Designing a minibinder against a cellobiose-specific IIB component

The target is the cellobiose-specific IIB component of a phosphotransferase system (PTS) from Thermoactinomycetaceae. The binding site is a largely nonpolar patch of helices and loops, bordered by polar side chains, and the binder is a helical protein of 81 residues. All structures and changes in binding described here come from computation, and none has been measured in the laboratory.

Target sequence: MSKPIRLLILCSMGMTSGILCKKVTDAAVHRRIQLVAEASGVAHFRFKAKEADAVLLEPQVRHLIKELGPIAIQHHIPLEPIDPVAFATMNGEKVLNQVLSMLRRHAAEQWDS

Starting binder sequence: MLDELLDEMLSQIERLYYMLDNGIDDKKEKKRIKKRFEKLFKEFEKEYKKETGKPLSPEHHPRGLIGINFKILYDAFFKYN

Predicted structure:
Amino acid sequence: MSKPIRLLILCSMGMTSGILCKKVTDAAVHRRIQLVAEASGVAHFRFKAKEADAVLLEPQVRHLIKELGPIAIQHHIPLEPIDPVAFATMNGEKVLNQVLSMLRRHAAEQWDS
Amino acid sequence: MLDELLDEMLSQIERLYYMLDNGIDDKKEKKRIKKRFEKLFKEFEKEYKKETGKPLSPEHHPRGLIGINFKILYDAFFKYN
């Protein structure tokens, strides 16, 4: 069985994080992409990031990128802030496109060395 | 109308995050956007209550949630930038 893409969304644990995970998962199902999305608080980052293929930061935790970025690099996991318009409109397709682009860029970097 | 207010708030949010993403530090433009967004959000709260009969909340009304998310982006920007 192929492994699904594991997306970790770092959040402040508000109601919108669960809605966003569902919107991204629904978009993936529509496109027949195997993906599991999970929202988590920042405190669990070091543990949960090791199992993730990509990490997205919600706006309330975006300021932590300077702290979290080096850790993500050390574990070879792409990490970006969520596109603000996709976040605001809960656009699962746009977030999915962002995740796929992150994975493509990350794979290209590995191959280029 | 709610949709027009949402479009205007979106425009202000896009300007803020464009500057952040491109390392543009334009304090006059940030101040203009802050003043404009605060007016728009107040009007959005009023119009939301007029149309729904309820105060603005993150409950299952799509326009309410989007408006709240614009406020989240706005607050996050000015808290950390």

At the start, the binder's first helix lays Leu10 and Glu14 against target Val85, Tyr17 against target Arg62 and Pro84, and Leu20 against the same arginine, which also forms a salt bridge with binder Asp21. On the binder's third helix, Asn69, Phe70, Ile72, Leu73 and Ala76 together cover target Pro59, Gln60, Pro84, Phe87 and Ala88, with Asn69 hydrogen bonded to the Ala88 backbone. Binder Pro58 meets target Met15, and binder Tyr80 meets target His63.

The predicted consequence of E38Q with E43K is essentially unchanged binding. Both positions lie on the binder's second helix and make no lasting contact with the target before or after mutation, which probably explains why the shift in charge matters so little. The starting design is retained.

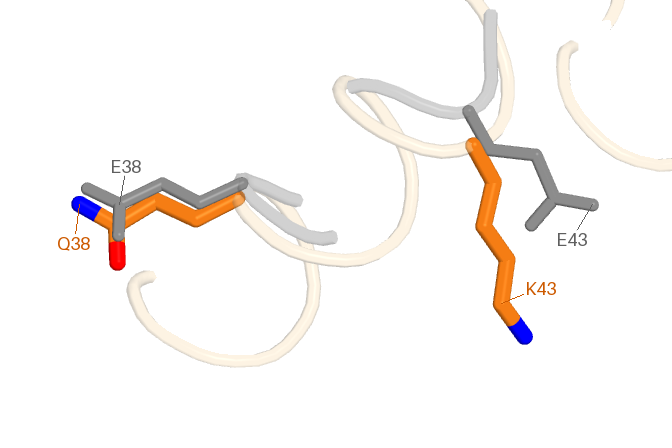
E38Q and E43K, with old side chains in gray and new ones in orange; target residues, blue in these close-ups, are too distant to appear here. Here and below, any dashes link polar atoms that lie close in one sampled model; a bond that most other predictions lack is treated as absent in the text.

If Y17L and D21Q are introduced, binding is predicted to weaken greatly. Leucine still reaches target Pro84 but loses the tyrosine's contact with target Arg62, and neutral glutamine gives up the salt bridge. Binder Leu20 also leaves that arginine, and Leu10 and Glu14 leave target Val85. New contacts along the third helix apparently cannot compensate for a loosened first helix. The pair is discarded, with each mutation's share unknown.

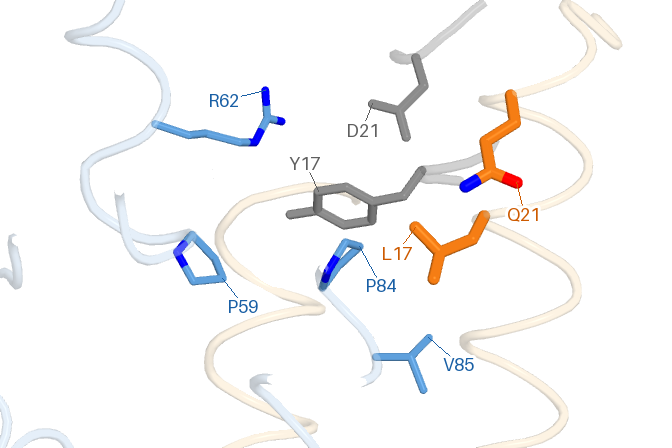
Y17L and D21Q beside target Pro59, Arg62, Pro84 and Val85.

The design carrying P55G and L56F has higher predicted affinity than the best design so far. These loop positions form no persistent target contact in either version. Elsewhere, binder Asn69 gains a contact and hydrogen bond with target Thr16, while binder Leu73 loses target Ala88. A more flexible loop with a bulkier neighbor may reseat the third helix, although the contacts do not establish this. Both mutations are carried forward.

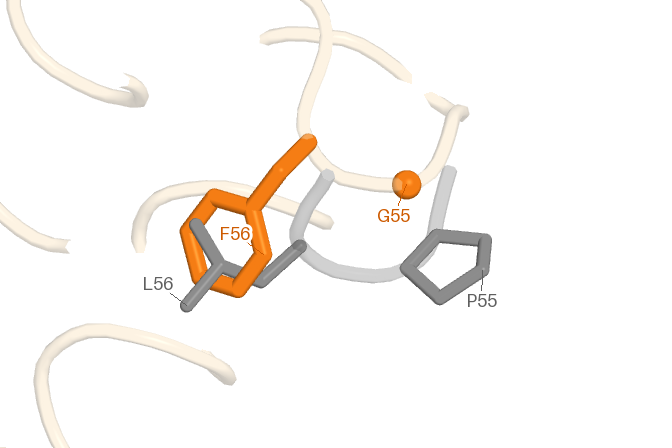
P55G and L56F, with no target residue near enough to be drawn.

For E14A, the prediction is reduced binding. Binder Glu14 rests against target Val85, whereas alanine only grazes it. Binder Leu73 regains target Ala88, and Asn69 loses its packing against target Thr16. Glutamate has nonpolar carbons beneath its charged tip, and these probably provide cover for the valine that a methyl group cannot. The mutation is dropped.

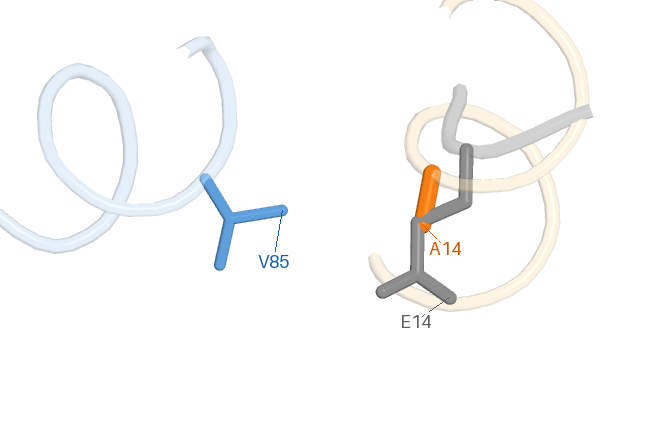
E14A next to target Val85.

Combining P58W with I66S results in much weaker predicted binding. Binder Pro58 has no stable contact at this stage, and tryptophan adds one with target Ile19. Ile66 lightly brushes target Ala88, Thr89 and Met90, while serine brushes only Ala88. Binder Asn69 loses target Thr16 and moves its backbone hydrogen bond from target Ala88 to Phe87. Either the added bulk or the loss of a hydrophobic side chain could disturb the third helix, and neither mutation is kept.

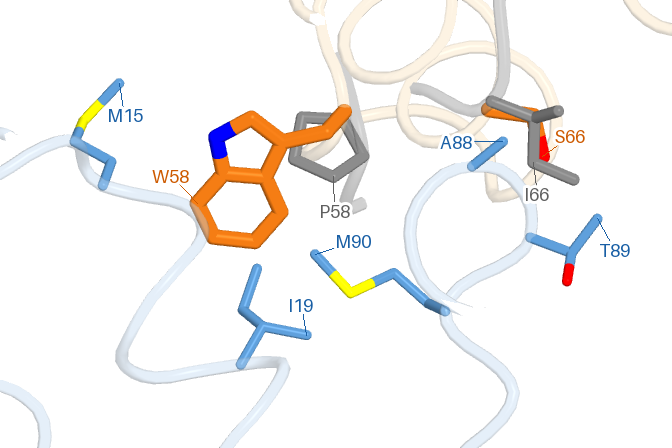
I66S and P58W with target Met15, Ile19, Ala88, Thr89 and Met90.

With L20W and D21R in the binder, binding is expected to fall sharply. The complex can no longer be modelled reliably, so the new contacts are unknown. Both original residues engage target Arg62, and the mutations put a large ring and a like charge beside it. Crowding and repulsion are plausible causes, and the pair is set aside.

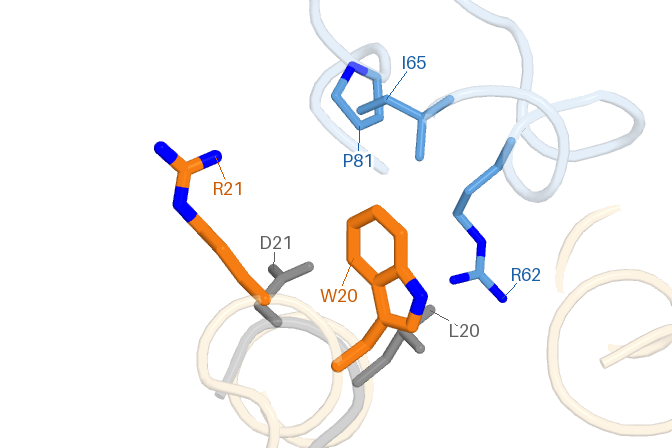
L20W and D21R near target Arg62, Ile65 and Pro81.

Relative to the best design so far, L20F with L73A gives far lower predicted affinity. Again no trustworthy arrangement of the two proteins emerges. Binder Leu20 had lain against target Arg62, and Leu73 against target Pro59, Pro84 and Phe87. One side chain grows while the other shrinks, and this design alone cannot separate their effects. It is not pursued.

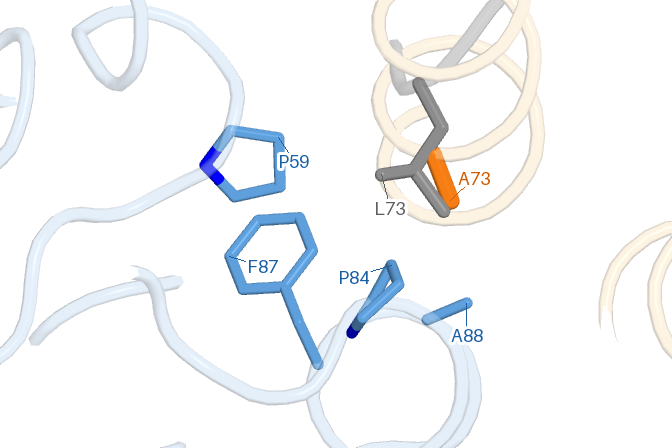
L73A with target Pro59, Pro84, Phe87 and Ala88.

The calculation for P58M with A76M points to reduced binding. Met58 makes only glancing contact with target Thr16, and Met76 keeps the alanine's contact with target Pro59 while extending to Gln60. However, binder Asn69 loses target Thr16, and binder Ile72 loses target Phe87. The longer side chains may reach new partners at the expense of their neighbors' fit. Both are left behind.

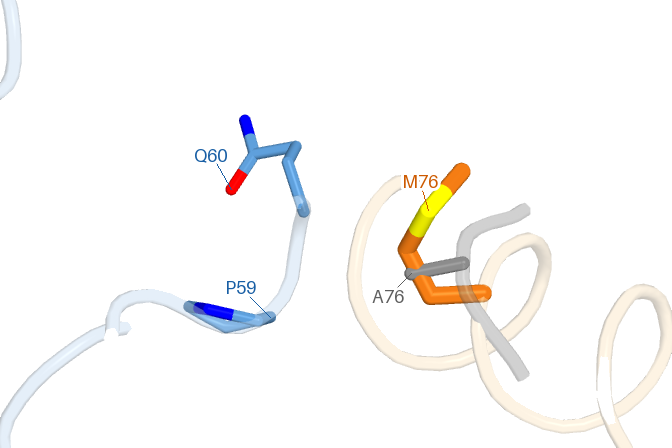
A76M against target Pro59 and Gln60.

The modelled effect of Y17W is a large loss of binding. In the best design so far, binder Tyr17 contacts target Pro84, and tryptophan touches both Pro84 and target Arg62. The contacts therefore do not explain the loss. Since leucine here was also part of a much weaker prediction, the position may favor the particular shape or hydroxyl of tyrosine, which stays.

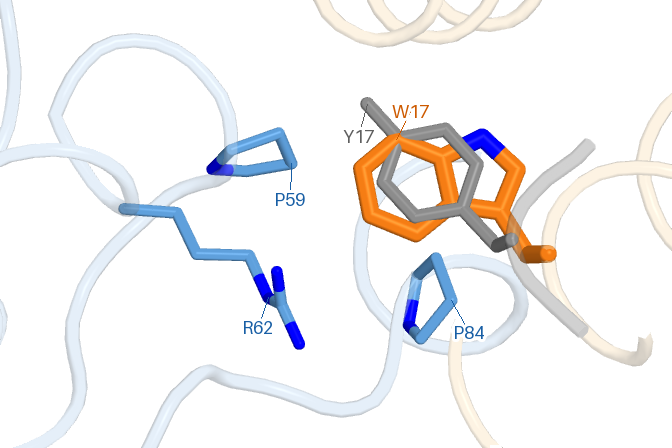
Y17W among target Pro59, Arg62 and Pro84.

If L73A is made alone, binding is predicted to weaken greatly. Alanine retains target Phe87 but cannot reach Pro59 or Pro84, and binder Asn69 loses its hydrogen bond to the target Ala88 backbone. Binder Leu10 and Leu65 find new contacts, evidently to little benefit. Leucine appears to fill a hydrophobic space among the target's rings, and its removal could account for much of the earlier loss alongside L20F. Leu73 is retained.

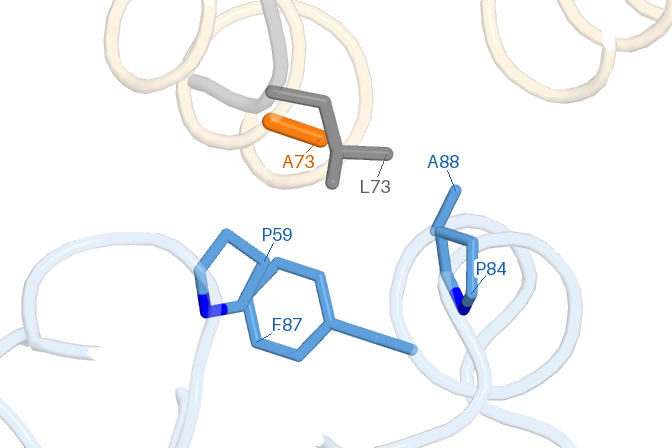
L73A on its own, facing target Pro59, Pro84, Phe87 and Ala88.

The P62R design has higher predicted affinity than the best design so far. Binder Pro62, in the third helix, only skims target Met90, whereas arginine forms a hydrogen bond to the backbone of target Thr89. The benefit may come from the longer reach, or from replacing proline, which lacks the amide hydrogen used in helical bonding. The mutation is carried forward.

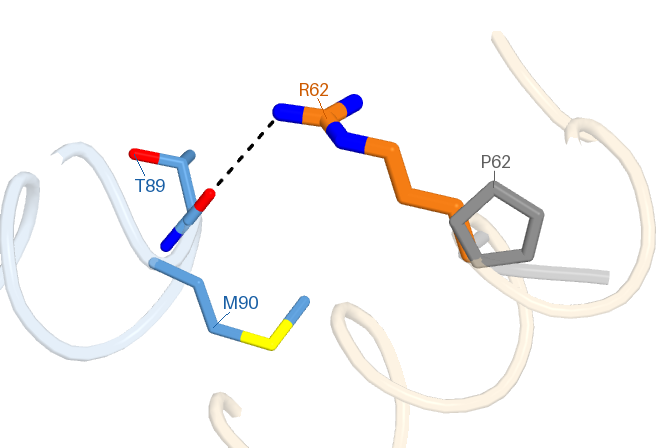
P62R beside target Thr89 and Met90.

For E14I together with F70L, the prediction is enhanced binding. Isoleucine keeps the contact with target Val85, and leucine keeps that with target Ala88. Binder Asn69 adds a hydrogen bond to the target Phe87 backbone and Leu73 regains Ala88, while binder Ile66 and Asn69 lose their packing against target Thr89 and Thr16, respectively. Isoleucine is a natural nonpolar partner for valine, and the smaller leucine may let the third helix settle more closely. Both mutations are adopted, without separate credit.

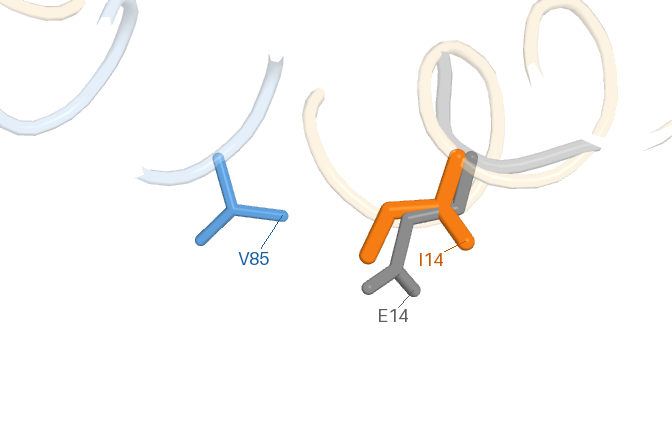
E14I next to target Val85.

The predicted consequence of I14E with L70I is roughly preserved binding. The restored glutamate still lies against target Val85, Ile70 has only slight contact with target Ala88, and binder Asn69 returns to target Thr16. Position 14 thus seems to tolerate charge if the side chain is long enough. This hints that replacing Phe70 mattered in the preceding gain, though neither design isolates it. Ile14 and Leu70 remain.

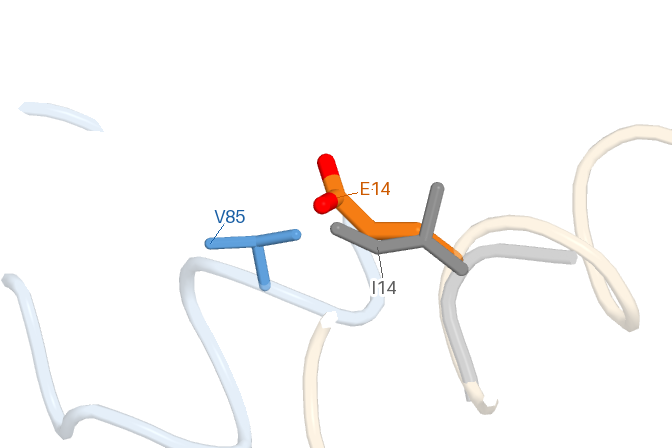
I14E next to target Val85.

Introducing T52V and L70A is expected to weaken binding substantially. Position 52, on the second helix, stays clear of the target with either residue. Ala70 scarcely reaches target Ala88, and binder Leu65 loses target Met90. Lost nonpolar bulk at position 70 is the likelier cause, although an effect of Val52 on the binder's fold cannot be excluded. The pair is discarded.

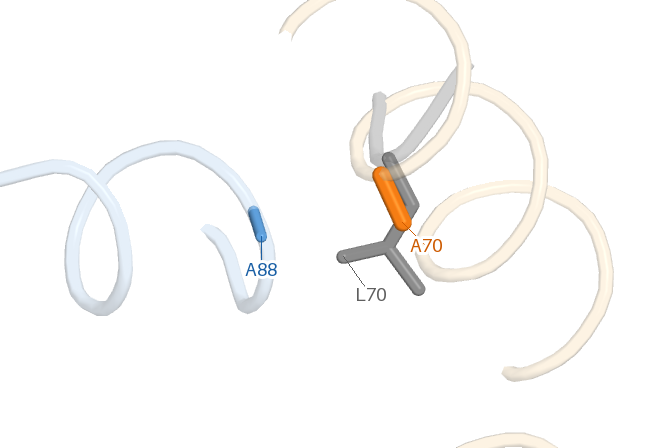
L70A opposite target Ala88.

A design with I14Q and N69F has predicted affinity similar to that of the best design so far. Glutamine maintains the contact with target Val85. Phenylalanine gives up the asparagine's backbone hydrogen bonds but spreads across target Thr16, Ile19, Phe87, Ala88 and Met90. Binder Leu65 and Ile68 also gain target Met15, and Leu65 reaches Ile19. Broader nonpolar contact may offset the lost bonds, and neither mutation is taken up.

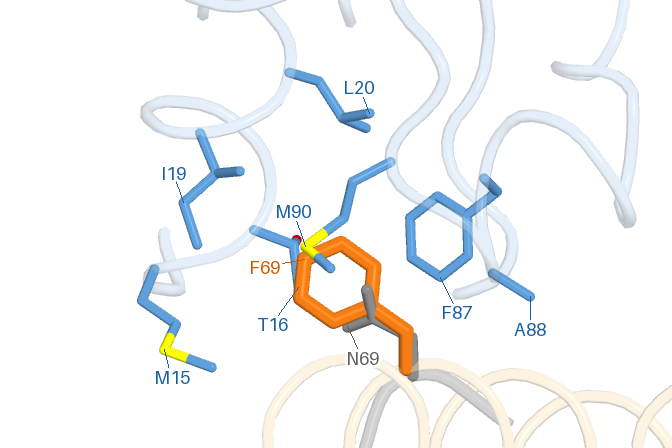
N69F with target Met15, Thr16, Ile19, Leu20, Phe87, Ala88 and Met90.

For R62F with I66V, the calculation indicates little change in binding. Binder Phe62 exchanges the hydrogen bond to target Thr89 for contact with Met90. Val66, like isoleucine, only brushes target Ala88, Thr89 and Met90, and binder Asn69 regains target Thr16. The arginine's hydrogen bond therefore seems replaceable by nonpolar contact. The best design so far is unchanged.

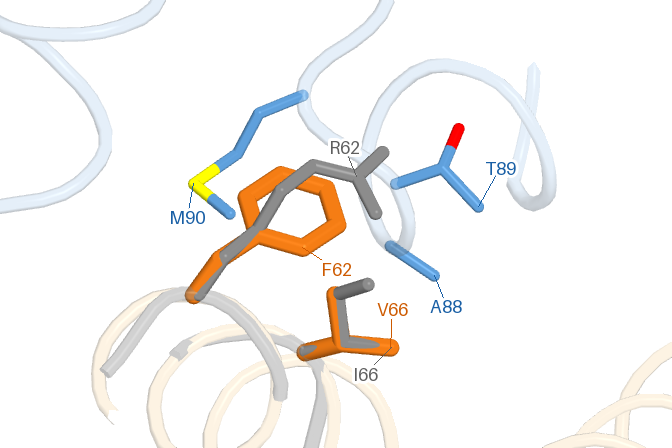
R62F and I66V near target Ala88, Thr89 and Met90.

The best design overall carries E14I, P55G, L56F, P62R and F70L. It is predicted to bind far better than the starting design, and its interface is modelled with confidence.

Final binder sequence: MLDELLDEMLSQIIRLYYMLDNGIDDKKEKKRIKKRFEKLFKEFEKEYKKETGKGFSPEHHRRGLIGINLKILYDAFFKYN

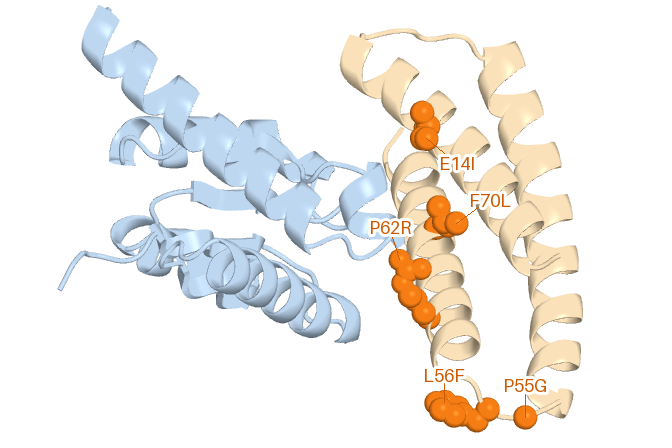
The final complex, with the target in pale blue, the binder in pale orange and side chains that differ from the start as orange spheres.

The predictions favor a binder that covers the target's nonpolar patch with closely fitted side chains. Binder Leu73 belongs among target Pro59, Pro84, Phe87 and Ala88, and Tyr17 against Pro84. Target Arg62 appears best served by leucine at binder position 20 and a negative charge at 21, although these were only changed in combinations. Position 70 favors a medium aliphatic residue against target Ala88, and position 14 needs enough length to cover target Val85, as isoleucine, glutamate and glutamine all do.

There is more latitude at binder positions 62 and 69, where either hydrogen bonding to the target backbone or aromatic contact seems to serve, and the Gly55 and Phe56 pair helps without directly engaging the target. The predictions disfavor alanine at binder positions 14 and 73 and tryptophan at 17. With less certainty, they also disfavor alanine at 70, serine at 66, positive charge at 21 and added bulk at 20, 58 or 76, even where that bulk creates a new contact.